# Side-chain replacements in a minibinder against a GNAT acetyltransferase

The target, a GNAT family N-acetyltransferase from the Terrabacteria group: MELVVKPFGDLTPWELYELLRLRVDVFVVEQNCPYPELDGRDPEALHVFLREGDRVLACLRVLPPGTAFPEAALGRVVTRDRGRGLGRRILDAGIQAARERLGAEALTIEAQTYAKGFYEAAGFRQVSQEFLEDGIPHILMRLELGAVPHKEADLCGM

The starting design, a 75-residue minibinder: NEEEELERELAEEFDELLDELFKAAKGGDEEAKKFEERLEKAIEKAGGNERFREYFEELKAEFEQRRAAAKALAQ

The site centred on target Y114, A115, G117 and F118, where a loop ran into a helix. Binder F14, L18 and F22 met this surface from helix 1, and Y55, L59 and E62 from helix 3. Around it, the target offered polar partners at V29 to Q31, R82, R88 and E120.

Every structure and binding effect described here was computed, and none was measured. Each mutant was built on the current lead, the best design up to that point, and compared with it.

## 1. R66->M and L73->R

This mutant was predicted to come out about level with the starting design, which remained the lead. In helix 3, M66 gave up arginine's hydrogen bond to the target Q31 backbone and only grazed target Y114. Binder position 73 brushed target N32 with either side chain. Binder L21 gained contact with target Y114, so the lost bond may have been either dispensable or compensated.

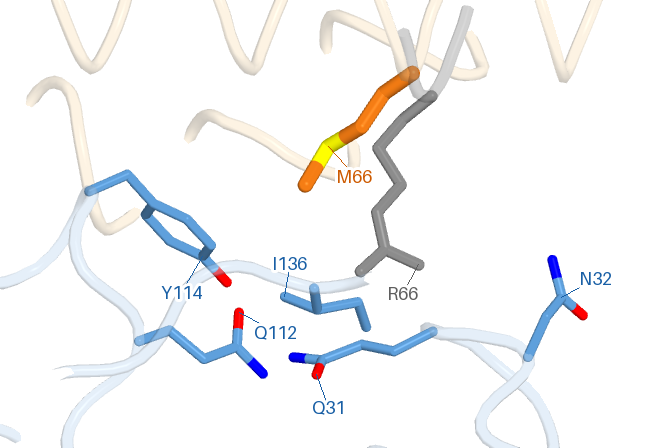
R66->M near target Q31 and Y114, with the old side chain gray, the new one orange and target residues blue. Dashes in these pictures mark polar contacts in a single prediction; the text counts only contacts that most of the models share.

## 2. E20->Y and L59->M

After these replacements, the binder was expected to bind far less tightly. Binder E20 had rested against target R82, and L59 against target Y114. The mutant could not be placed reliably, leaving its contacts unknown. Removing a negative charge beside arginine may have hurt, as may exchanging leucine for a more flexible side chain.

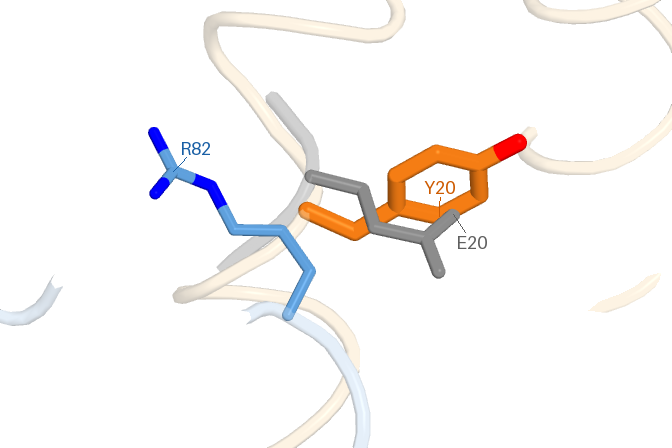
E20->Y beside target R82.

## 3. F22->T, E58->H and R66->S

Against the current lead, this mutant was modelled as a much weaker binder, with no dependable placement. Binder F22 had lain against target E30, Q31 and Y114, E58 had skimmed target T113 and Y114, and R66 had bonded to the target Q31 backbone. Threonine and serine were plausibly too short to keep the old contacts, though no single replacement could be blamed.

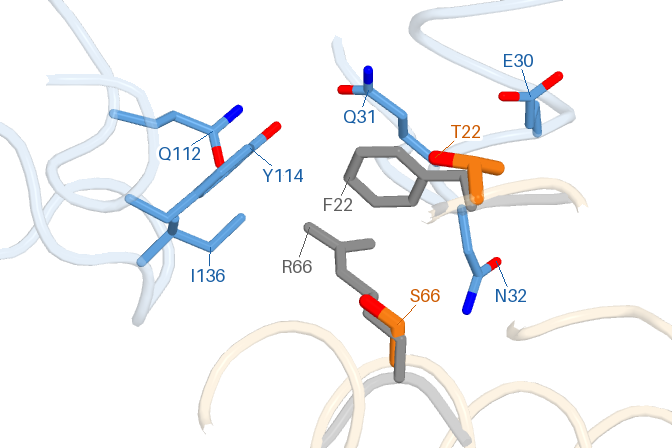
F22->T and R66->S laid onto the earlier design's pose, near target E30, Q31 and Y114.

## 4. F14->Y and R66->S

In the calculations, this pair hurt binding. Binder Y14 kept phenylalanine's contact with target G117 and F118 and added hydrogen bonds to the backbone of target Y114, G117 and F118. However, binder S66 no longer reached target Q31, and K26 lost its bond to target E30. New hydrogen bonds need not bring a net gain, partly because polar groups must shed water to form them.

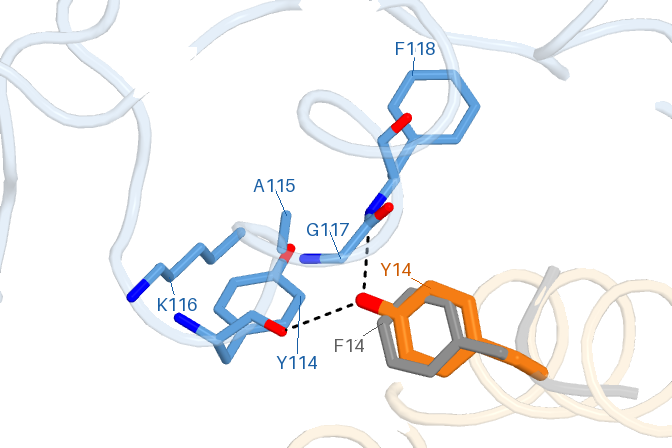
F14->Y beside target Y114, G117 and F118.

## 5. F22->Y, A24->E and Y55->K

The prediction put this mutant far behind the current lead, and its position on the target was uncertain. Binder A24 had made no lasting contact, but F22 had met target E30, Q31 and Y114, while Y55 had covered target G117 and hydrogen-bonded to target E120. Adding a hydroxyl to one ring and removing the other may have disturbed both patches.

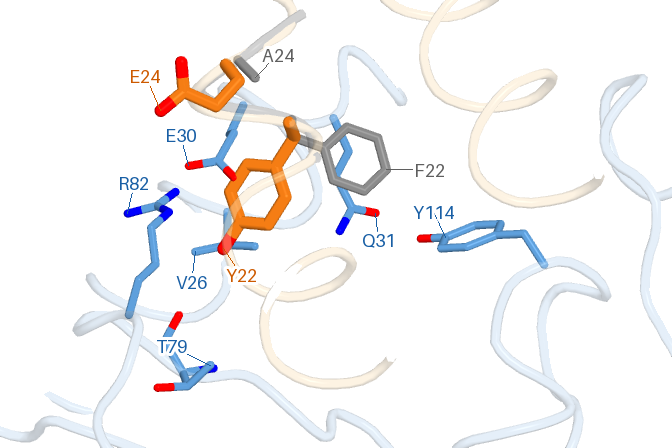
F22->Y and A24->E laid onto the earlier design's pose, near target E30, Q31, R82 and Y114.

## 6. Y55->R

With this replacement alone, the binder was predicted to hold the target far more loosely. No trustworthy complex emerged. Arginine could in principle pair with target E120, but tyrosine had already bonded to that residue while lying over target G117. Glycine leaves the helix backbone exposed, and a flat ring probably suited that surface better than a flexible, charged chain.

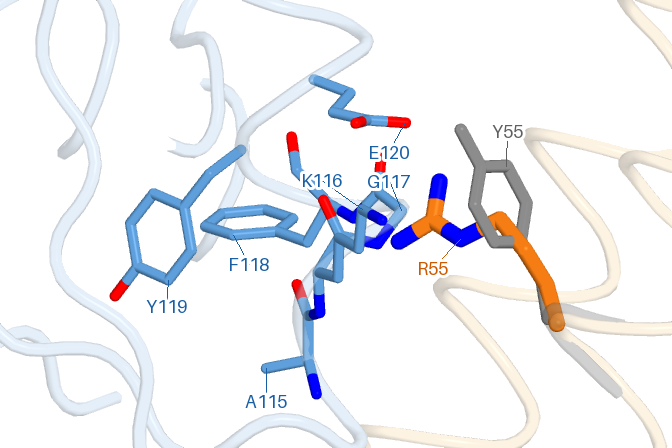
Y55->R laid onto the earlier design's pose, near target K116, G117 and E120.

## 7. F14->N and Y55->L

Compared with the current lead, this was computed to be a far weaker binder, without a reliable bound arrangement. Binder F14 and Y55 had converged on target G117 from different helices. Asparagine is small and polar, and leucine has neither ring nor hydroxyl, so the pair probably left that shared patch poorly covered.

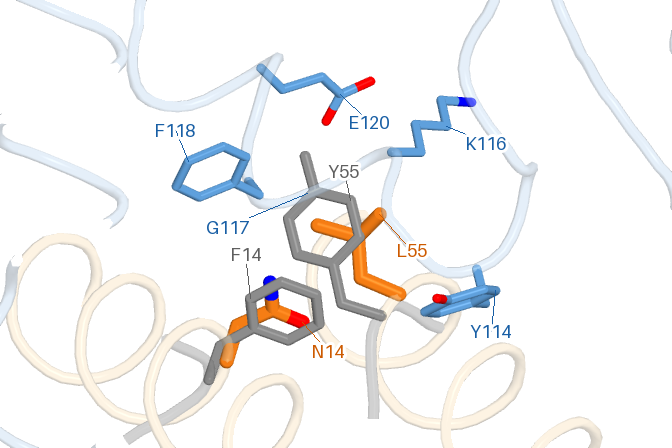
Y55->L and F14->N around target G117, F118 and E120.

## 8. D19->V, E20->R and E62->R

These replacements greatly harmed predicted binding, and the binder's placement became doubtful. Binder D19 and E20 had both touched target R82, with D19 also making a backbone hydrogen bond, while E62 had leaned on target Y114. Removing three acids and adding two arginines may have created repulsion, particularly near target R82.

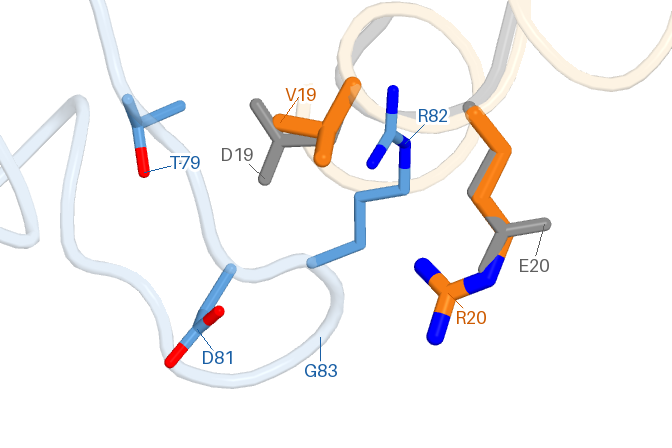
D19->V and E20->R laid onto the earlier design's pose, near target T79 and R82.

## 9. E16->D, L18->M and F52->W

This mutant was predicted to come out ahead and became the current lead, carrying all three replacements forward. Binder M18 occupied leucine's place against target Y114, A115 and F118, where its flexibility may have eased the fit. Binder D16 and W52 lightly touched target G83 and G117 respectively, whereas their predecessors had lacked steady contacts. Binder R51 also gained a salt bridge to target E120. The individual contributions could not be separated.

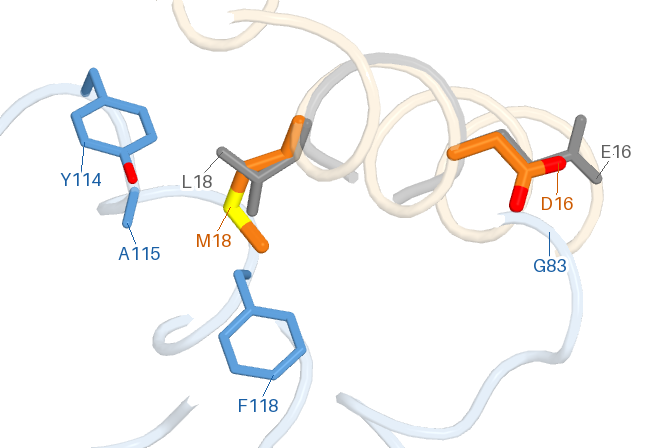
L18->M and E16->D with target G83, Y114, A115 and F118.

## 10. F14->Y, F22->S and Y55->F

Following these changes, the binder was expected to bind much less tightly, and it had no well-defined position. Serine removed the binder ring that had met target E30, Q31 and Y114. Binder F55 lacked the hydroxyl for bonding to target E120, while Y14 added one near target G117 and F118. Any of these could have contributed.

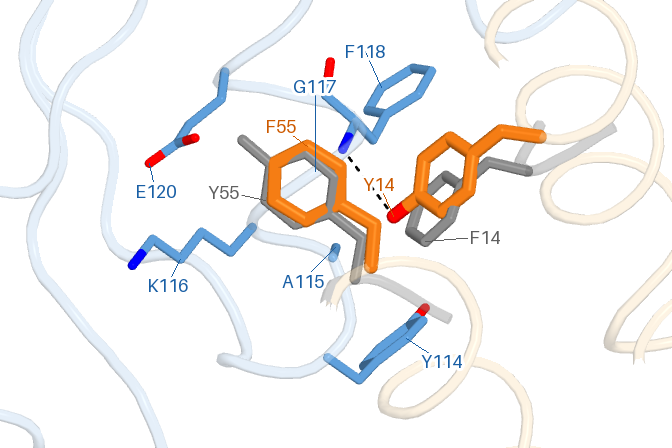
F14->Y and Y55->F near target G117, F118 and E120.

## 11. K23->N

This mutant was modelled as about equal to the current lead and was not kept. In helix 1, K23 had made no persistent contact, and N23 only brushed target E30 and R82. Binder F22 lost contact with target E30, and K26 its bond to target V29, suggesting that this edge tolerated small rearrangements.

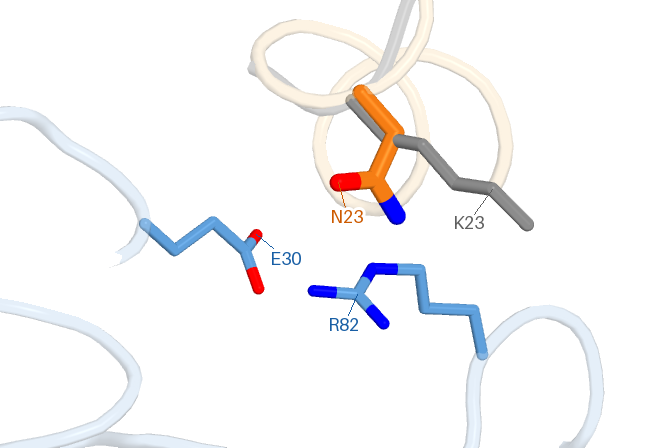
K23->N near target E30 and R82.

## 12. F14->T, F22->N and K26->V

Together these severely reduced computed binding. Binder T14 scarcely reached target G117 and F118, N22 traded broad aromatic contact for a hydrogen bond to target E30, and V26 lost lysine's bonds to the target V29 and E30 backbone. Binder D19 shifted its hydrogen bond from target R82 to G85, and binder R66 from target Q31 to Y114. The new polar contacts apparently could not make up for the losses.

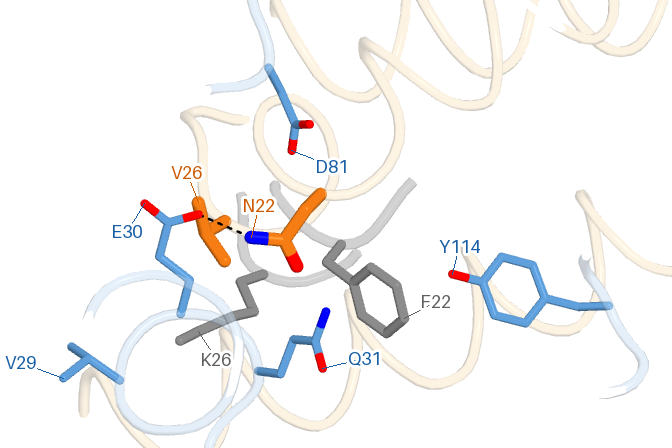
F22->N and K26->V near target V29, E30, Q31 and Y114.

## 13. D15->E

The prediction placed this mutant ahead, and it became the current lead. In helix 1, D15 had formed a salt bridge with target R88 and touched target F118. Longer by one methylene, E15 gave up that bridge, lay against target G85, G87 and F118, and hydrogen-bonded to the backbone of target G87 and R88. Backbone NH groups at the start of a helix welcome a carboxylate, which likely explained the gain. Elsewhere, binder W52 reached target A121, and K23 came close to the like-charged target R82.

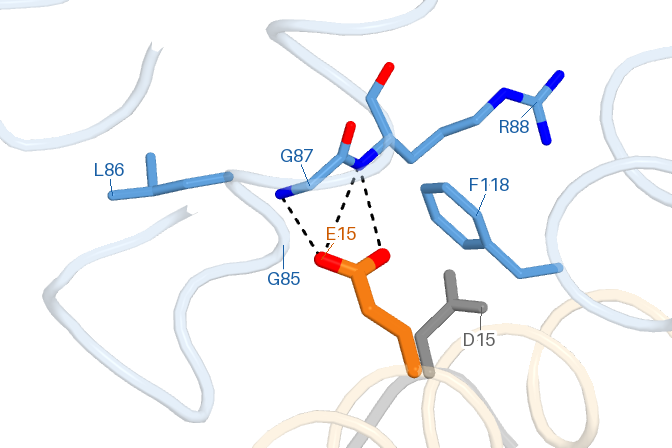
D15->E with target G85, G87, R88 and F118.

## 14. E20->W and K23->P

With this pair, the binder was expected to bind more tightly, and both replacements joined the current lead. Binder W20 kept glutamate's contact with target R82, offering a broad aromatic face of the kind arginine favors. Binder P23 settled against target E30 and removed the positive charge near target R82. Either change could have helped, even though proline usually strains a helix. An acid at position 20 was evidently not required here.

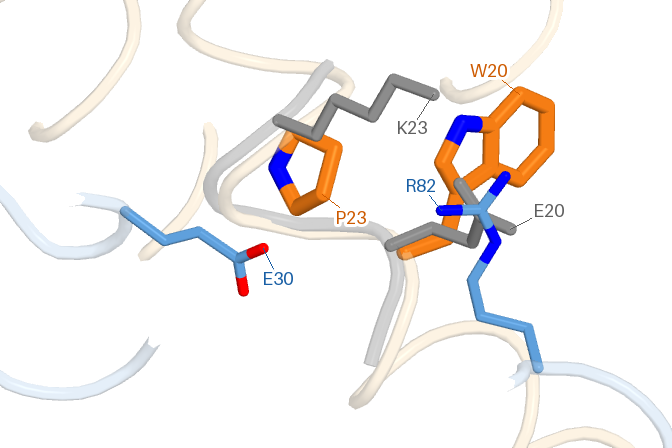
K23->P and E20->W beside target E30 and R82.

## 15. F14->N

Relative to the current lead, this was predicted to be a far weaker binder. Binder F14 had covered target A115, G117 and F118, but N14 only skimmed the last two. Binder Y55 lost its hold on target E120, and W52 moved from target A121 to G117. New hydrogen bonds from binder D19 to target R82 and G83 did not compensate. This lone replacement suggested that the ring also helped seat helix 3.

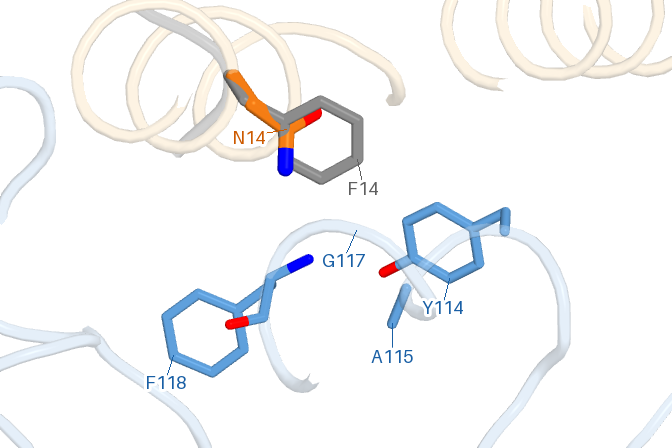
F14->N facing target A115, G117 and F118.

## 16. D16->Y and K26->R

These replacements made little difference to computed binding, so the current lead stood. Binder Y16 exchanged a hydrogen bond to the target G83 backbone for surface contact there. Binder R26 preserved lysine's bonds to the target V29 and E30 backbone, as suited another long donor, and also leaned on E30. Binder D19 gained bonds to target R82 and G83, and L21 met target Y114, without net benefit.

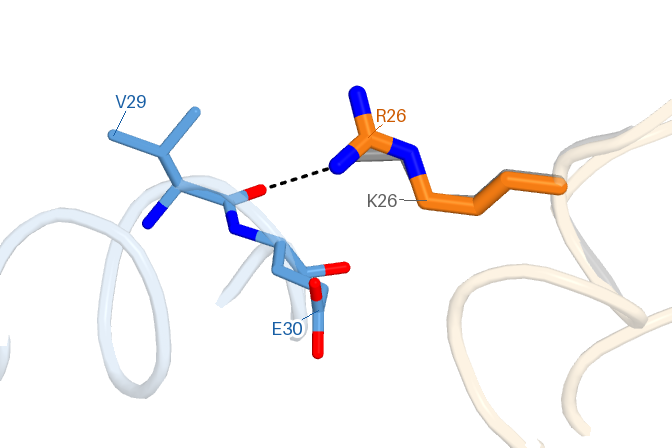
K26->R beside target V29 and E30.

## 17. P23->D, K26->L and Y55->W

This mutant was predicted to fall far behind the current lead. Binder D23 formed a salt bridge with target R82 but put a negative charge beside target E30, where proline had rested. Binder L26 lost the bonds to the target backbone. Binder W55 still touched target G117 and E120, but lost the E120 hydrogen bond and contact with target K116. These costs presumably outweighed the new bridge.

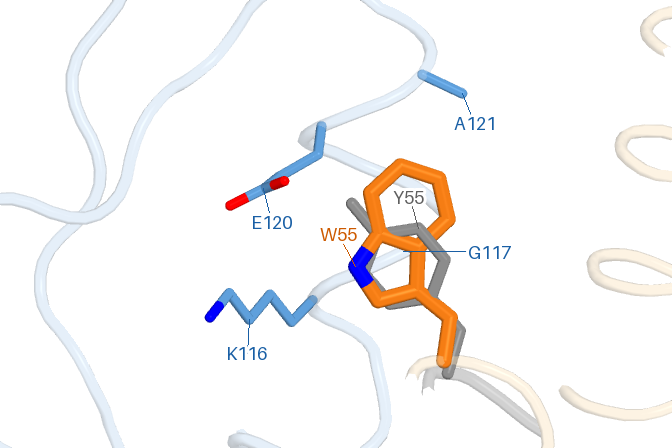
Y55->W near target K116, G117 and E120.

## 18. P23->A, Y55->F and E58->R

After these replacements, binding was expected to be much looser, and the complex could not be modelled with confidence. Binder A23 offered target E30 less surface than proline, and F55 lacked the hydroxyl for target E120. Binder E58 had lain against target T113 and Y114, near the like-charged E130. Reversing that charge looked reasonable, but any benefit was hidden in this combination.

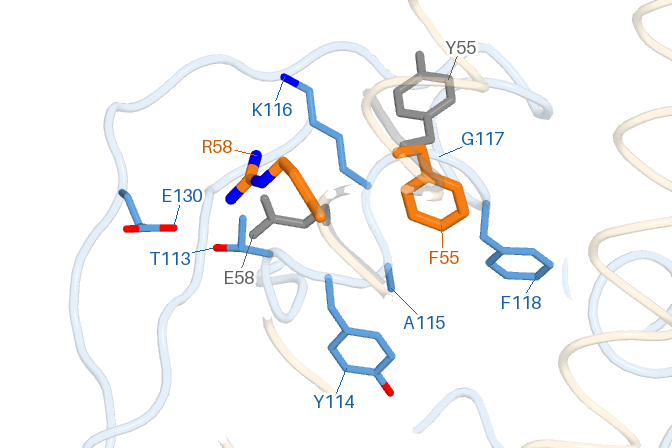
Y55->F and E58->R laid onto the earlier design's pose, near target T113, Y114, G117 and E130.

## 19. A11->W

Against the current lead, this mutant was computed to be a far weaker binder. In helix 1, A11 had just grazed target A121, whereas W11 pressed against target R88, F118, A121 and A122. Binder F14 lost contact with target A115. The contacts did not readily explain so large a drop, although the bulky ring may have pushed the helix out of position.

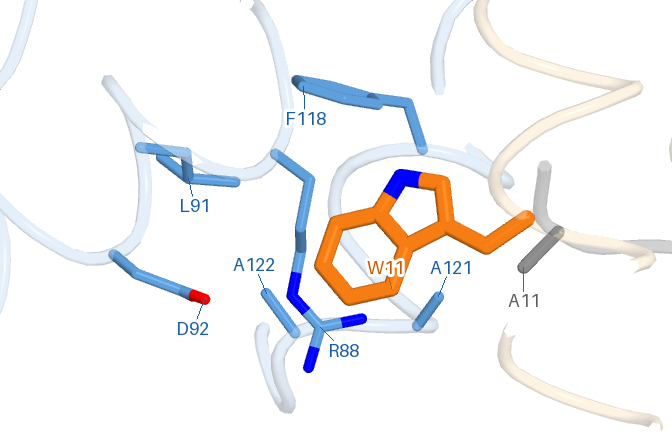
A11->W among target R88, F118, A121 and A122.

## The final design and what the target wants

The best design was mutant 14: NEEEELERELAEEFEDLMDWLFPAAKGGDEEAKKFEERLEKAIEKAGGNERWREYFEELKAEFEQRRAAAKALAQ

It carried D15->E, E16->D, L18->M, E20->W, K23->P and F52->W. It was predicted to bind far better than the start, with a confidently modelled interface.

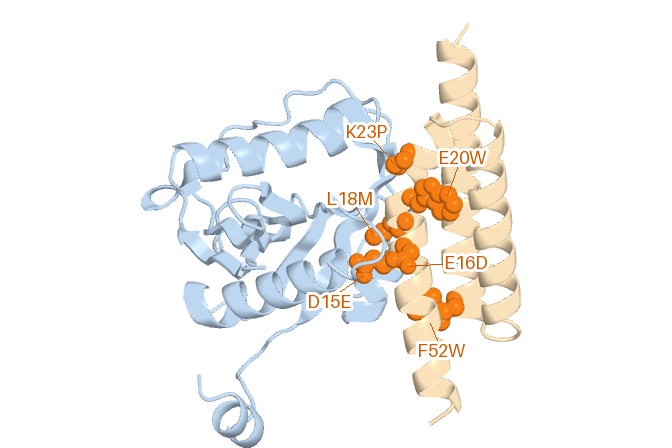
The final complex, with the target pale blue, the binder pale orange and side chains that differ from the start as orange spheres.

The predictions favored a nonpolar core of binder F14, M18 and F22 over the target's Y114 to F118 stretch, with binder Y55 covering target G117 and bonding to E120. Single replacements gave the clearest support to phenylalanine at 14, tyrosine at 55 and a glutamate at 15 long enough to reach the target G87 and R88 backbone.

On evidence from combined replacements, they also favored binder W20 against target R82, uncharged P23 beside target E30, W52 near target A121, and lysine or arginine at 26 for the target V29 and E30 backbone. They argued against tryptophan at 11, small polar residues in place of the core rings, and combinations that removed the tyrosine at 55 or added positive charge near target R82.